The target was a bacterial toxin, or possibly one domain of it: MEFEFDEKKSDGNKQKHGLNFYEAQILFFDNNALQLKTLTVDEERRYLLIAMLENKHWSLIFTIRELESGEGFTNKIRIISARRSRQKERDLYEKNKTDSTRIG

The starting nanobody, numbered sequentially rather than by an antibody scheme: EVQLVESGGGLVQAGGSLRLSCAASGFTVSSYFMGWYRQAPGKQRVVVASIFTSGITLYANSVKGRFTISRDNAKNTVYLQMNSLKPEDTAVYYCARVDPLRPGGVISWGQGTQVTVSS

Folding the sequences together gives this model.
Amino acid sequence: MEFEFDEKKSDGNKQKHGLNFYEAQILFFDNNALQLKTLTVDEERRYLLIAMLENKHWSLIFTIRELESGEGFTNKIRIISARRSRQKERDLYEKNKTDSTRIG
Amino acid sequence: EVQLVESGGGLVQAGGSLRLSCAASGFTVSSYFMGWYRQAPGKQRVVVASIFTSGITLYANSVKGRFTISRDNAKNTVYLQMNSLKPEDTAVYYCARVDPLRPGGVISWGQGTQVTVSS
């Protein structure tokens, strides 16, 4: 499974929000991250990832591309945008973290 | 049955090096994203390094240039080479099998191995 994105959008995201999409990939490895389904755009389901990086909450929009390879199916994660989380998103993250700490 | 068994932790002076090993069974390490996480006393468990199915690696900023994740597919083992160790690297280190599309990301944890760096 690999990440993909538009380089110009990644640069713009760094300028506007302080995080480019290379840096944003580590958000997917926050073991307290929350994933939510969002709107479908052009028949592609979009997802919201809420995660922490360096004591800041980030909200990242992505989609999943399923690509057939010669030996089966391969998924790519396409990063669309990343911004600082809104209060409701931070609250959801912190509630989910508390509920999941017992599991690990 | 899936198992992840970490080894190689211990006590080391600042500036020293350690190599952690994660022996996996019940699955093929090259078929999953694998990660090393650490948990310092009183802190959350956080990712320090990950290796993709493709072999691409990611690192937390705090360990870039000092830590290297790698794998040996023949031994079904993932490694974390830790160089230029600092007291703030003191933590329990966990090997993890990761699916970035699952909530929380981690689908299997190892038992952890203690790393203590003295000043």

All structures and effects on binding described here were computed, not measured, and may be mistaken.

The F33H variant, in CDR1, was far inferior by the score to the starting design, which served as the baseline. The binder's F33 had rested against target F3 and F29, and with histidine there the complex could not be modelled reliably. A smaller, more polar ring was probably a poor partner for those phenylalanines. F33 stayed.

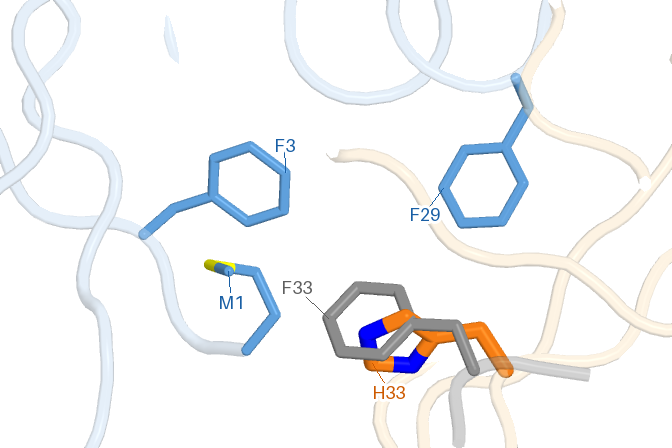
The F33H substitution, with the old side chain in gray, the new one in orange and target M1, F3 and F29 in blue. In every panel, a dashed line is a polar contact in that particular model; only those that persist from model to model count as bonds in the text.

L101G, in CDR3, was expected to make a much weaker binder. The leucine had lain against target I64 and I77, while the glycine variant had no dependable placement on the toxin. Glycine removes the hydrophobic side chain and makes a loop more flexible, and either could have contributed. The leucine was retained.

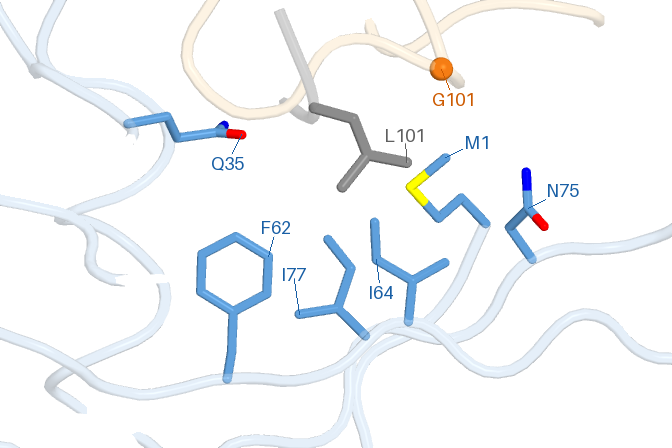
L101G laid onto the baseline's pose, with target M1, Q35, F62, I64, N75 and I77.

By the score, G104I in the same loop was far inferior to the baseline and was dropped. The glycine's backbone had formed a hydrogen bond with the backbone of target A33, but with isoleucine the binding arrangement became uncertain. A branched side chain may have obstructed that close approach or disfavored the loop shape it required.

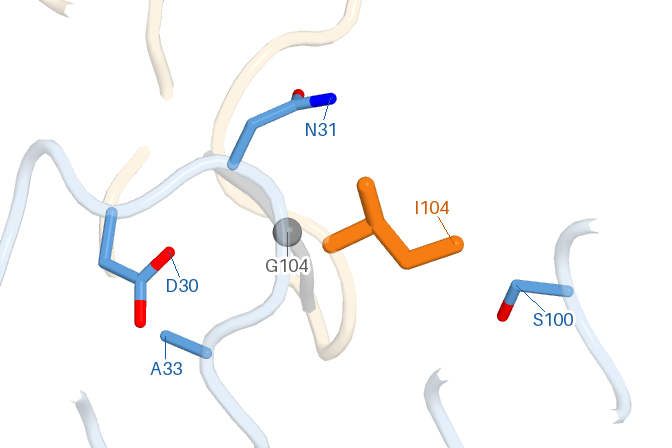
G104I, shown with target D30, N31, A33 and S100.

A weaker binder was expected from S54Y, in CDR2. The serine had been hydrogen-bonded to target E2, and the tyrosine variant gave no trustworthy model of the complex. Tyrosine also has a hydroxyl, but holds it much farther from the backbone, probably too far to do the same job. The baseline kept its serine.

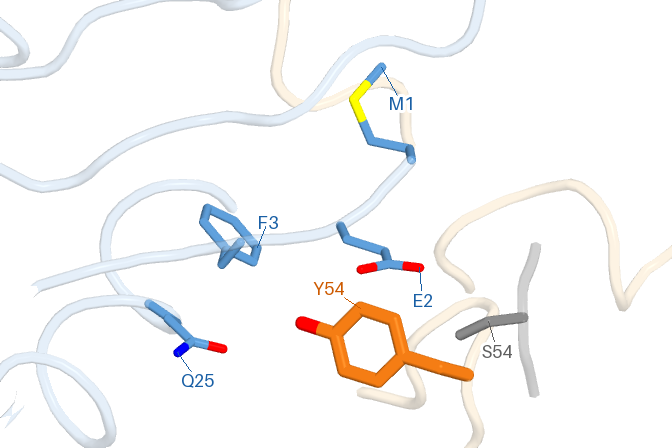
S54Y, shown with target M1, E2, F3 and Q25.

The CDR3 substitution P100I was superior by the score. Proline had contacted target F28 and I77, with a hydrogen bond from its backbone to target Q35. Isoleucine preserved all of this and also reached target F3 and F29, which suggested that its branched hydrocarbon side chain filled the hydrophobic patch more completely than the compact proline ring. This variant became the baseline.

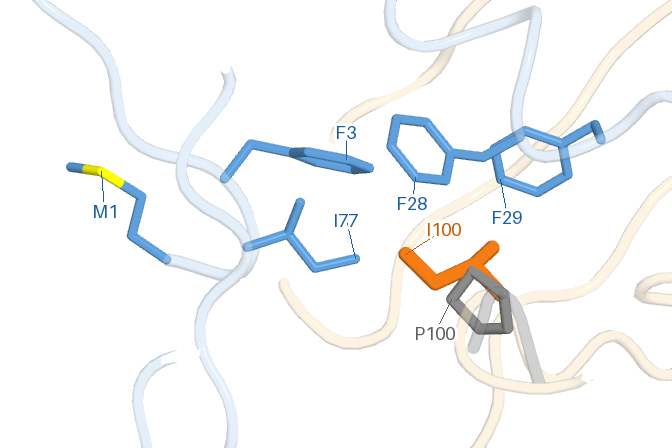
P100I among target M1, F3, F28, F29 and I77.

With R102E, also in CDR3, the nanobody was expected to be a much weaker binder. The arginine had only grazed target Q35, yet the glutamate variant could not be placed with any certainty. So light a contact did not explain so large a loss. The charge reversal might have altered longer-range electrostatics or the shape of the loop. R102 remained.

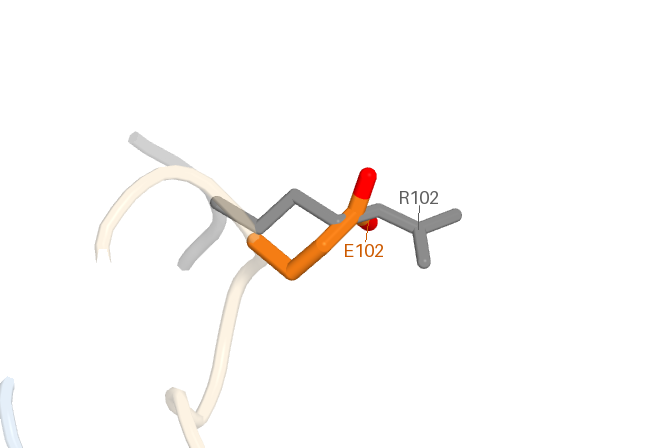
R102E, with no target residue close enough to be drawn.

Y59F, in CDR2, was about level with the baseline by the score. Tyrosine and phenylalanine each made only marginal contact with target I26, so the hydroxyl that distinguishes them appeared to matter little at the interface. The substitution was not carried forward.

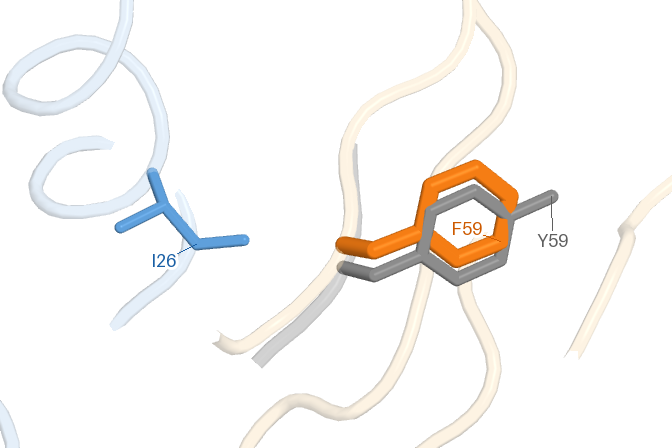
Y59F beside target I26.

The CDR3 variant G104N was far inferior by the score and was set aside. Glycine had provided the backbone hydrogen bond to target A33, whereas asparagine left the complex without a reliable structure. A polar side chain had now fared as poorly as a hydrophobic one, pointing to a need for glycine's small size or its unusual backbone freedom.

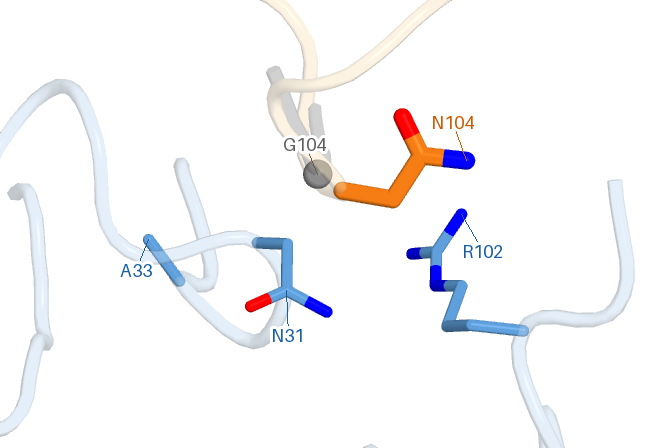
G104N laid onto the baseline's pose, with target N31, A33 and R102.

S54D, in CDR2, was expected to be a weaker binder than the baseline. The serine had hydrogen-bonded to target E2 through both its backbone and its side chain. Aspartate instead put a negative charge next to that glutamate, likely exchanging a favorable polar pairing for repulsion. As with tyrosine, the loss of a short hydrogen-bond donor could account for the result, and S54 was kept.

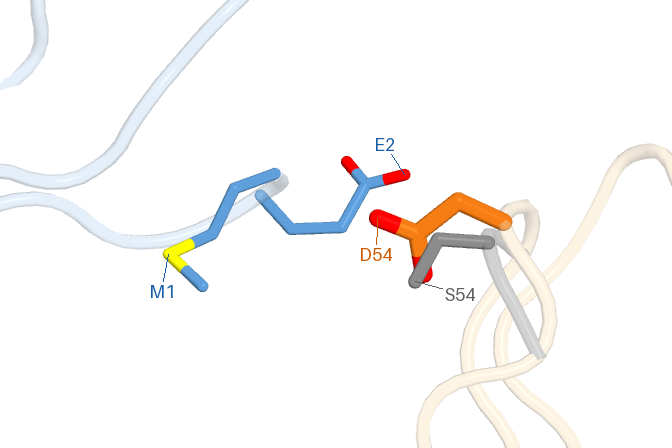
S54D next to target M1 and E2.

By the score, L58I in CDR2 was superior to the baseline. Leucine had leaned on target Q25 and I26, while isoleucine kept I26 and met F29 in place of Q25. The two side chains are isomers, so the gain probably came from shape: branching nearer the backbone shifted the contact from a polar residue toward an aromatic one. L58I joined P100I in the baseline.

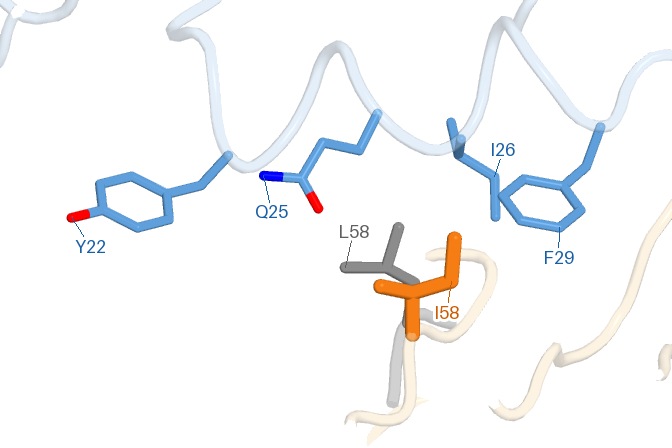
L58I, shown with target Y22, Q25, I26 and F29.

A stronger binder was expected from I56T, in the same loop. Isoleucine had just brushed target E2, and threonine made similarly faint contact with target M1 and E2. These contacts did not explain the gain, although a smaller, polar residue may have been better suited to a spot beside a charged side chain. The baseline now carried I56T + L58I + P100I.

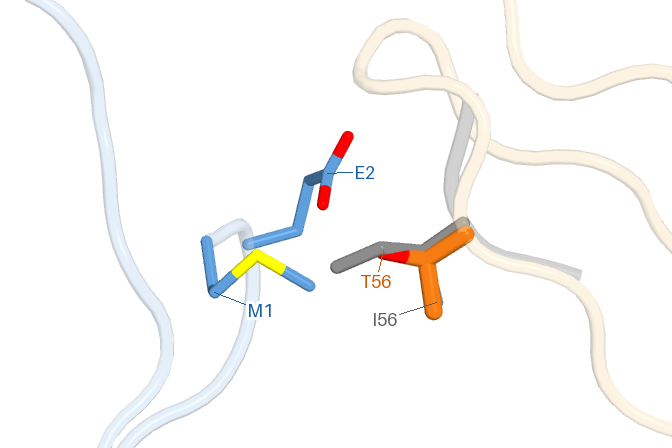
I56T beside target M1 and E2.

P103Q, in CDR3, left the expected binding essentially unchanged. Proline had scarcely reached target A33, whereas glutamine lay against target Q35 and formed a hydrogen bond to its backbone. The added interactions brought no net benefit, perhaps because they were offset by the loss of proline's rigidity or the cost of taking a polar group out of water. P103 stayed in the baseline.

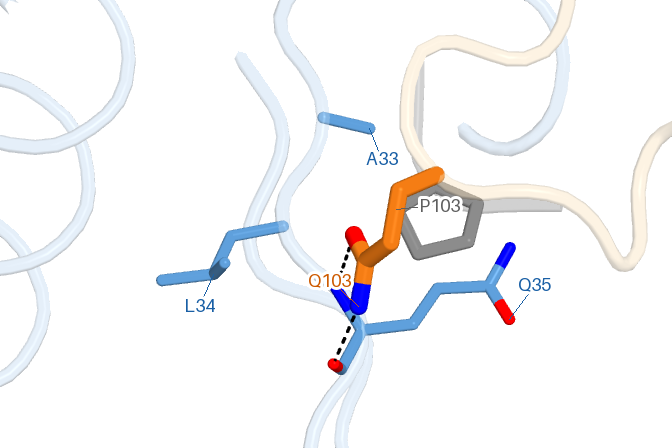
P103Q alongside target A33, L34 and Q35.

The CDR2 variant F52L was inferior by the score. The phenylalanine had covered target E2, F3 and F29, and leucine held on to F3 and F29 but no longer reached E2. Elsewhere, binder I58 picked up target Q25 and binder I100 picked up target M1, without making up the difference. A broad, flat ring seemed to fit this surface better than a smaller aliphatic group, and F52 was retained.

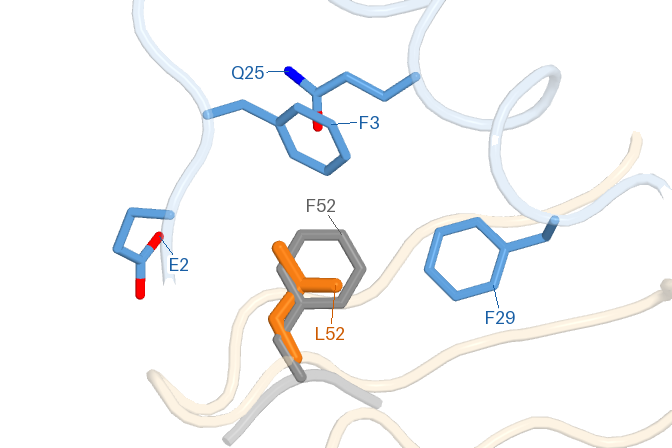
F52L, shown with target E2, F3, Q25 and F29.

With F33S in CDR1, a much weaker binder was expected. In this baseline F33 had contacted target E2 and F29, of which serine kept only F29. The effects also spread: binder I58 lost target F29 and gained Q25, and the backbone of binder I100 lost its hydrogen bond to target Q35. Together with the histidine result, this suggested that a large nonpolar ring here helped seat the wider interface. The substitution was discarded.

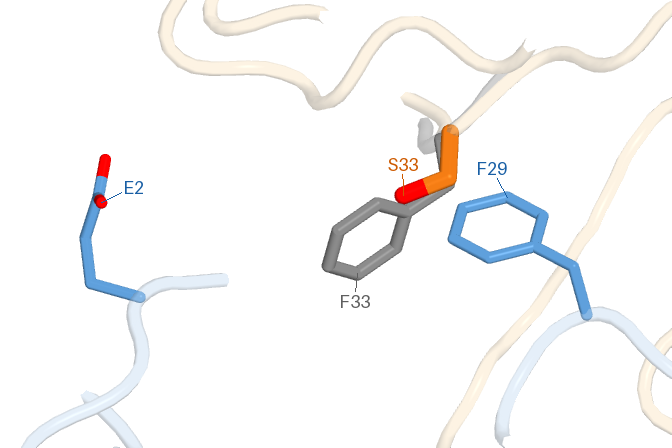
F33S beside target E2 and F29.

V106Y, in CDR3, was far inferior to the baseline by the score and was not adopted. Valine had lightly touched target N31, while tyrosine found no lasting contact with the toxin. Binder F33 gained contact with target F3, binder F52 reached target Q25, and framework Q44 formed a hydrogen bond to target N32. However, the backbone hydrogen bond from binder I100 to target Q35 disappeared. The bulky ring may have displaced CDR3 or tilted the nanobody, which would explain how a peripheral position could matter so much.

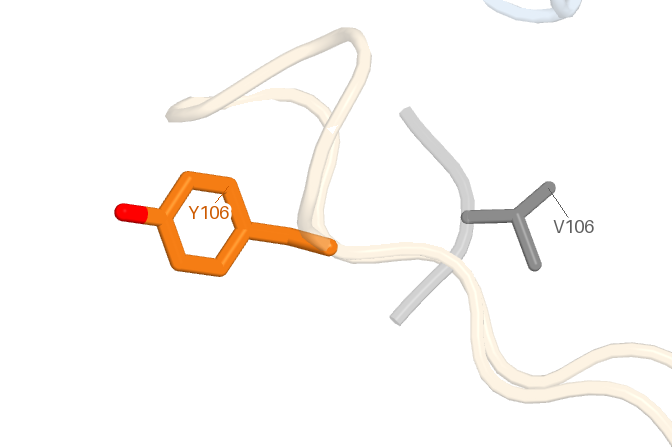
V106Y, with the baseline binder laid onto the variant's pose and no target residue near enough to be drawn.

The F52M substitution in CDR2 was expected to give a weaker binder. Of the ring's contacts with target E2, F3 and F29, methionine preserved only F3. Binder S54 also lost its side-chain hydrogen bond to target E2, and binder I58 moved from target F29 to Q25, while framework Y37 gained contact with target N31. As with leucine, hydrophobic character alone did not seem to replace the aromatic shape, so the baseline was unchanged.

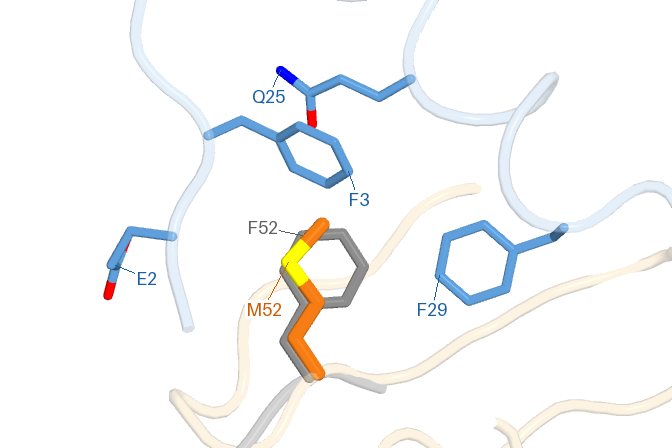
F52M, shown with target E2, F3, Q25 and F29.

I100P, which restored the starting residue in CDR3, was inferior by the score. Proline kept target F28, I77 and the backbone hydrogen bond to Q35, and added target M1, but it gave up target F3 and F29. Binder F33 regained contact with target F3, which did not compensate. Isoleucine's advantage thus persisted alongside I56T + L58I, probably through its reach across the aromatic patch, and I100 was kept.

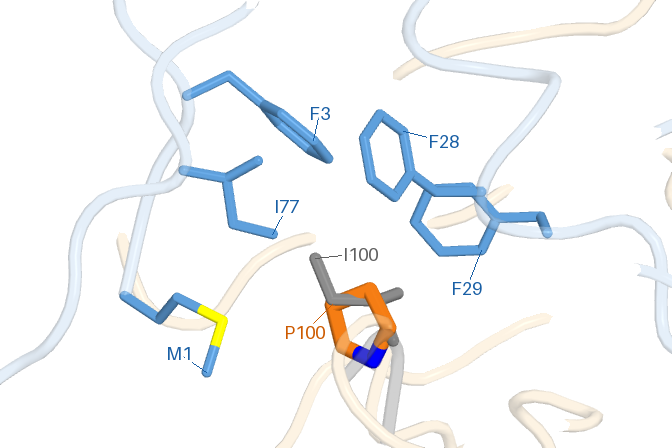
I100P among target M1, F3, F28, F29 and I77.

G104F, in CDR3, was expected to be a weaker binder and was not taken forward. The backbone hydrogen bond to target A33 was lost, and the phenylalanine made no consistent contact in return, although binder V106 settled against target N31. The penalty was milder than those seen for isoleucine and asparagine on earlier baselines, so bulk alone was an unlikely explanation. All three results fitted a loop conformation that depended on glycine.

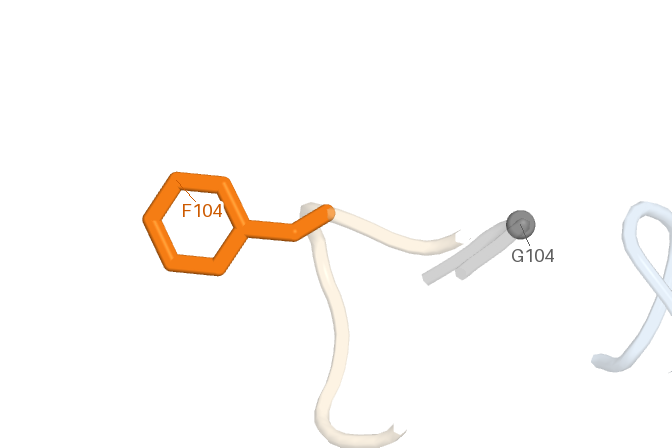
G104F, with the baseline binder laid onto the variant's pose and no target residue within drawing range.

By the score, I100W in CDR3 was far inferior to the baseline. Isoleucine had engaged target F3, F28, F29 and I77, with its backbone bonded to Q35. Tryptophan lay against target N75, K76 and I77 instead, losing the phenylalanines and the hydrogen bond, and neighboring binder L101 shifted from target I77 to N75. The indole was probably too large for the space that had accommodated proline and isoleucine, and pushed the loop aside. I100 remained.

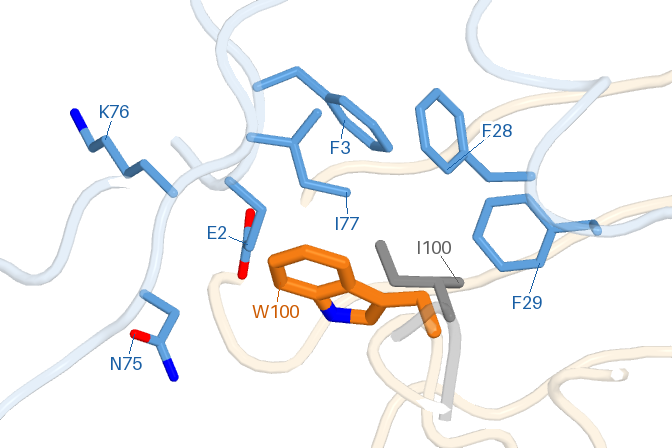
I100W, shown with target E2, F3, F28, F29, N75, K76 and I77.

The best design overall was I56T + L58I + P100I. It was far superior to the starting nanobody by the score, and its interface was predicted with confidence.

Its sequence was: EVQLVESGGGLVQAGGSLRLSCAASGFTVSSYFMGWYRQAPGKQRVVVASIFTSGTTIYANSVKGRFTISRDNAKNTVYLQMNSLKPEDTAVYYCARVDILRPGGVISWGQGTQVTVSS

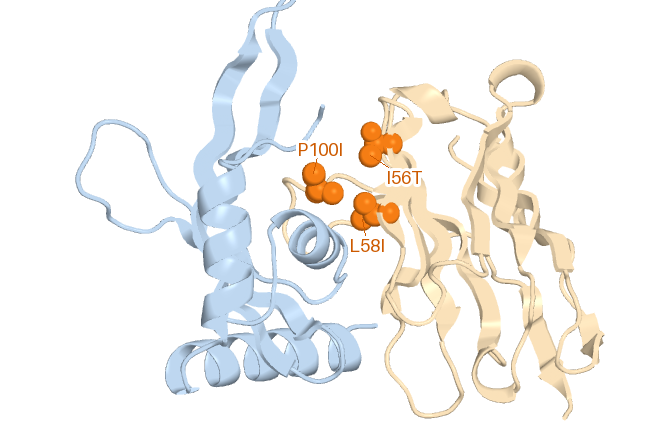
The whole final complex, with the target in pale blue, the binder in pale orange and the side chains of I56T + L58I + P100I as orange spheres.

Above all, the predictions favored close-fitting hydrophobic cover for target F29 and its neighbors F3, I26 and F28. In the binder, this meant phenylalanine at positions 33 and 52 and isoleucine at 58 and 100, with L101 extending the cover to target I64 and I77. Binder V47, S50 and V98 also surrounded target F29, and Y37 hydrogen-bonded to its backbone. Framework Q44, N61 and W109 met target K97, E54 and N31, respectively. These supporting positions were never varied, so their preferences remained unknown.

Around that core, the predictions favored small polar residues near target E2: binder T53 and S54 supplied hydrogen bonds, and threonine was preferred to isoleucine at 56. They also favored a CDR3 that kept its backbone hydrogen bonds, from I100 to target Q35 and from G104 to target A33. Binder R102 and V106 were worth preserving despite their slight contacts, whereas Y59F and P103Q were tolerated without benefit.

The binder changes to avoid, according to the predictions, were smaller or more polar replacements for the rings at 33 and 52, removal of the side chain at 101, an acidic residue at 54 or 102, a bulky aromatic at 54, 100 or 106, and replacement of the glycine at 104.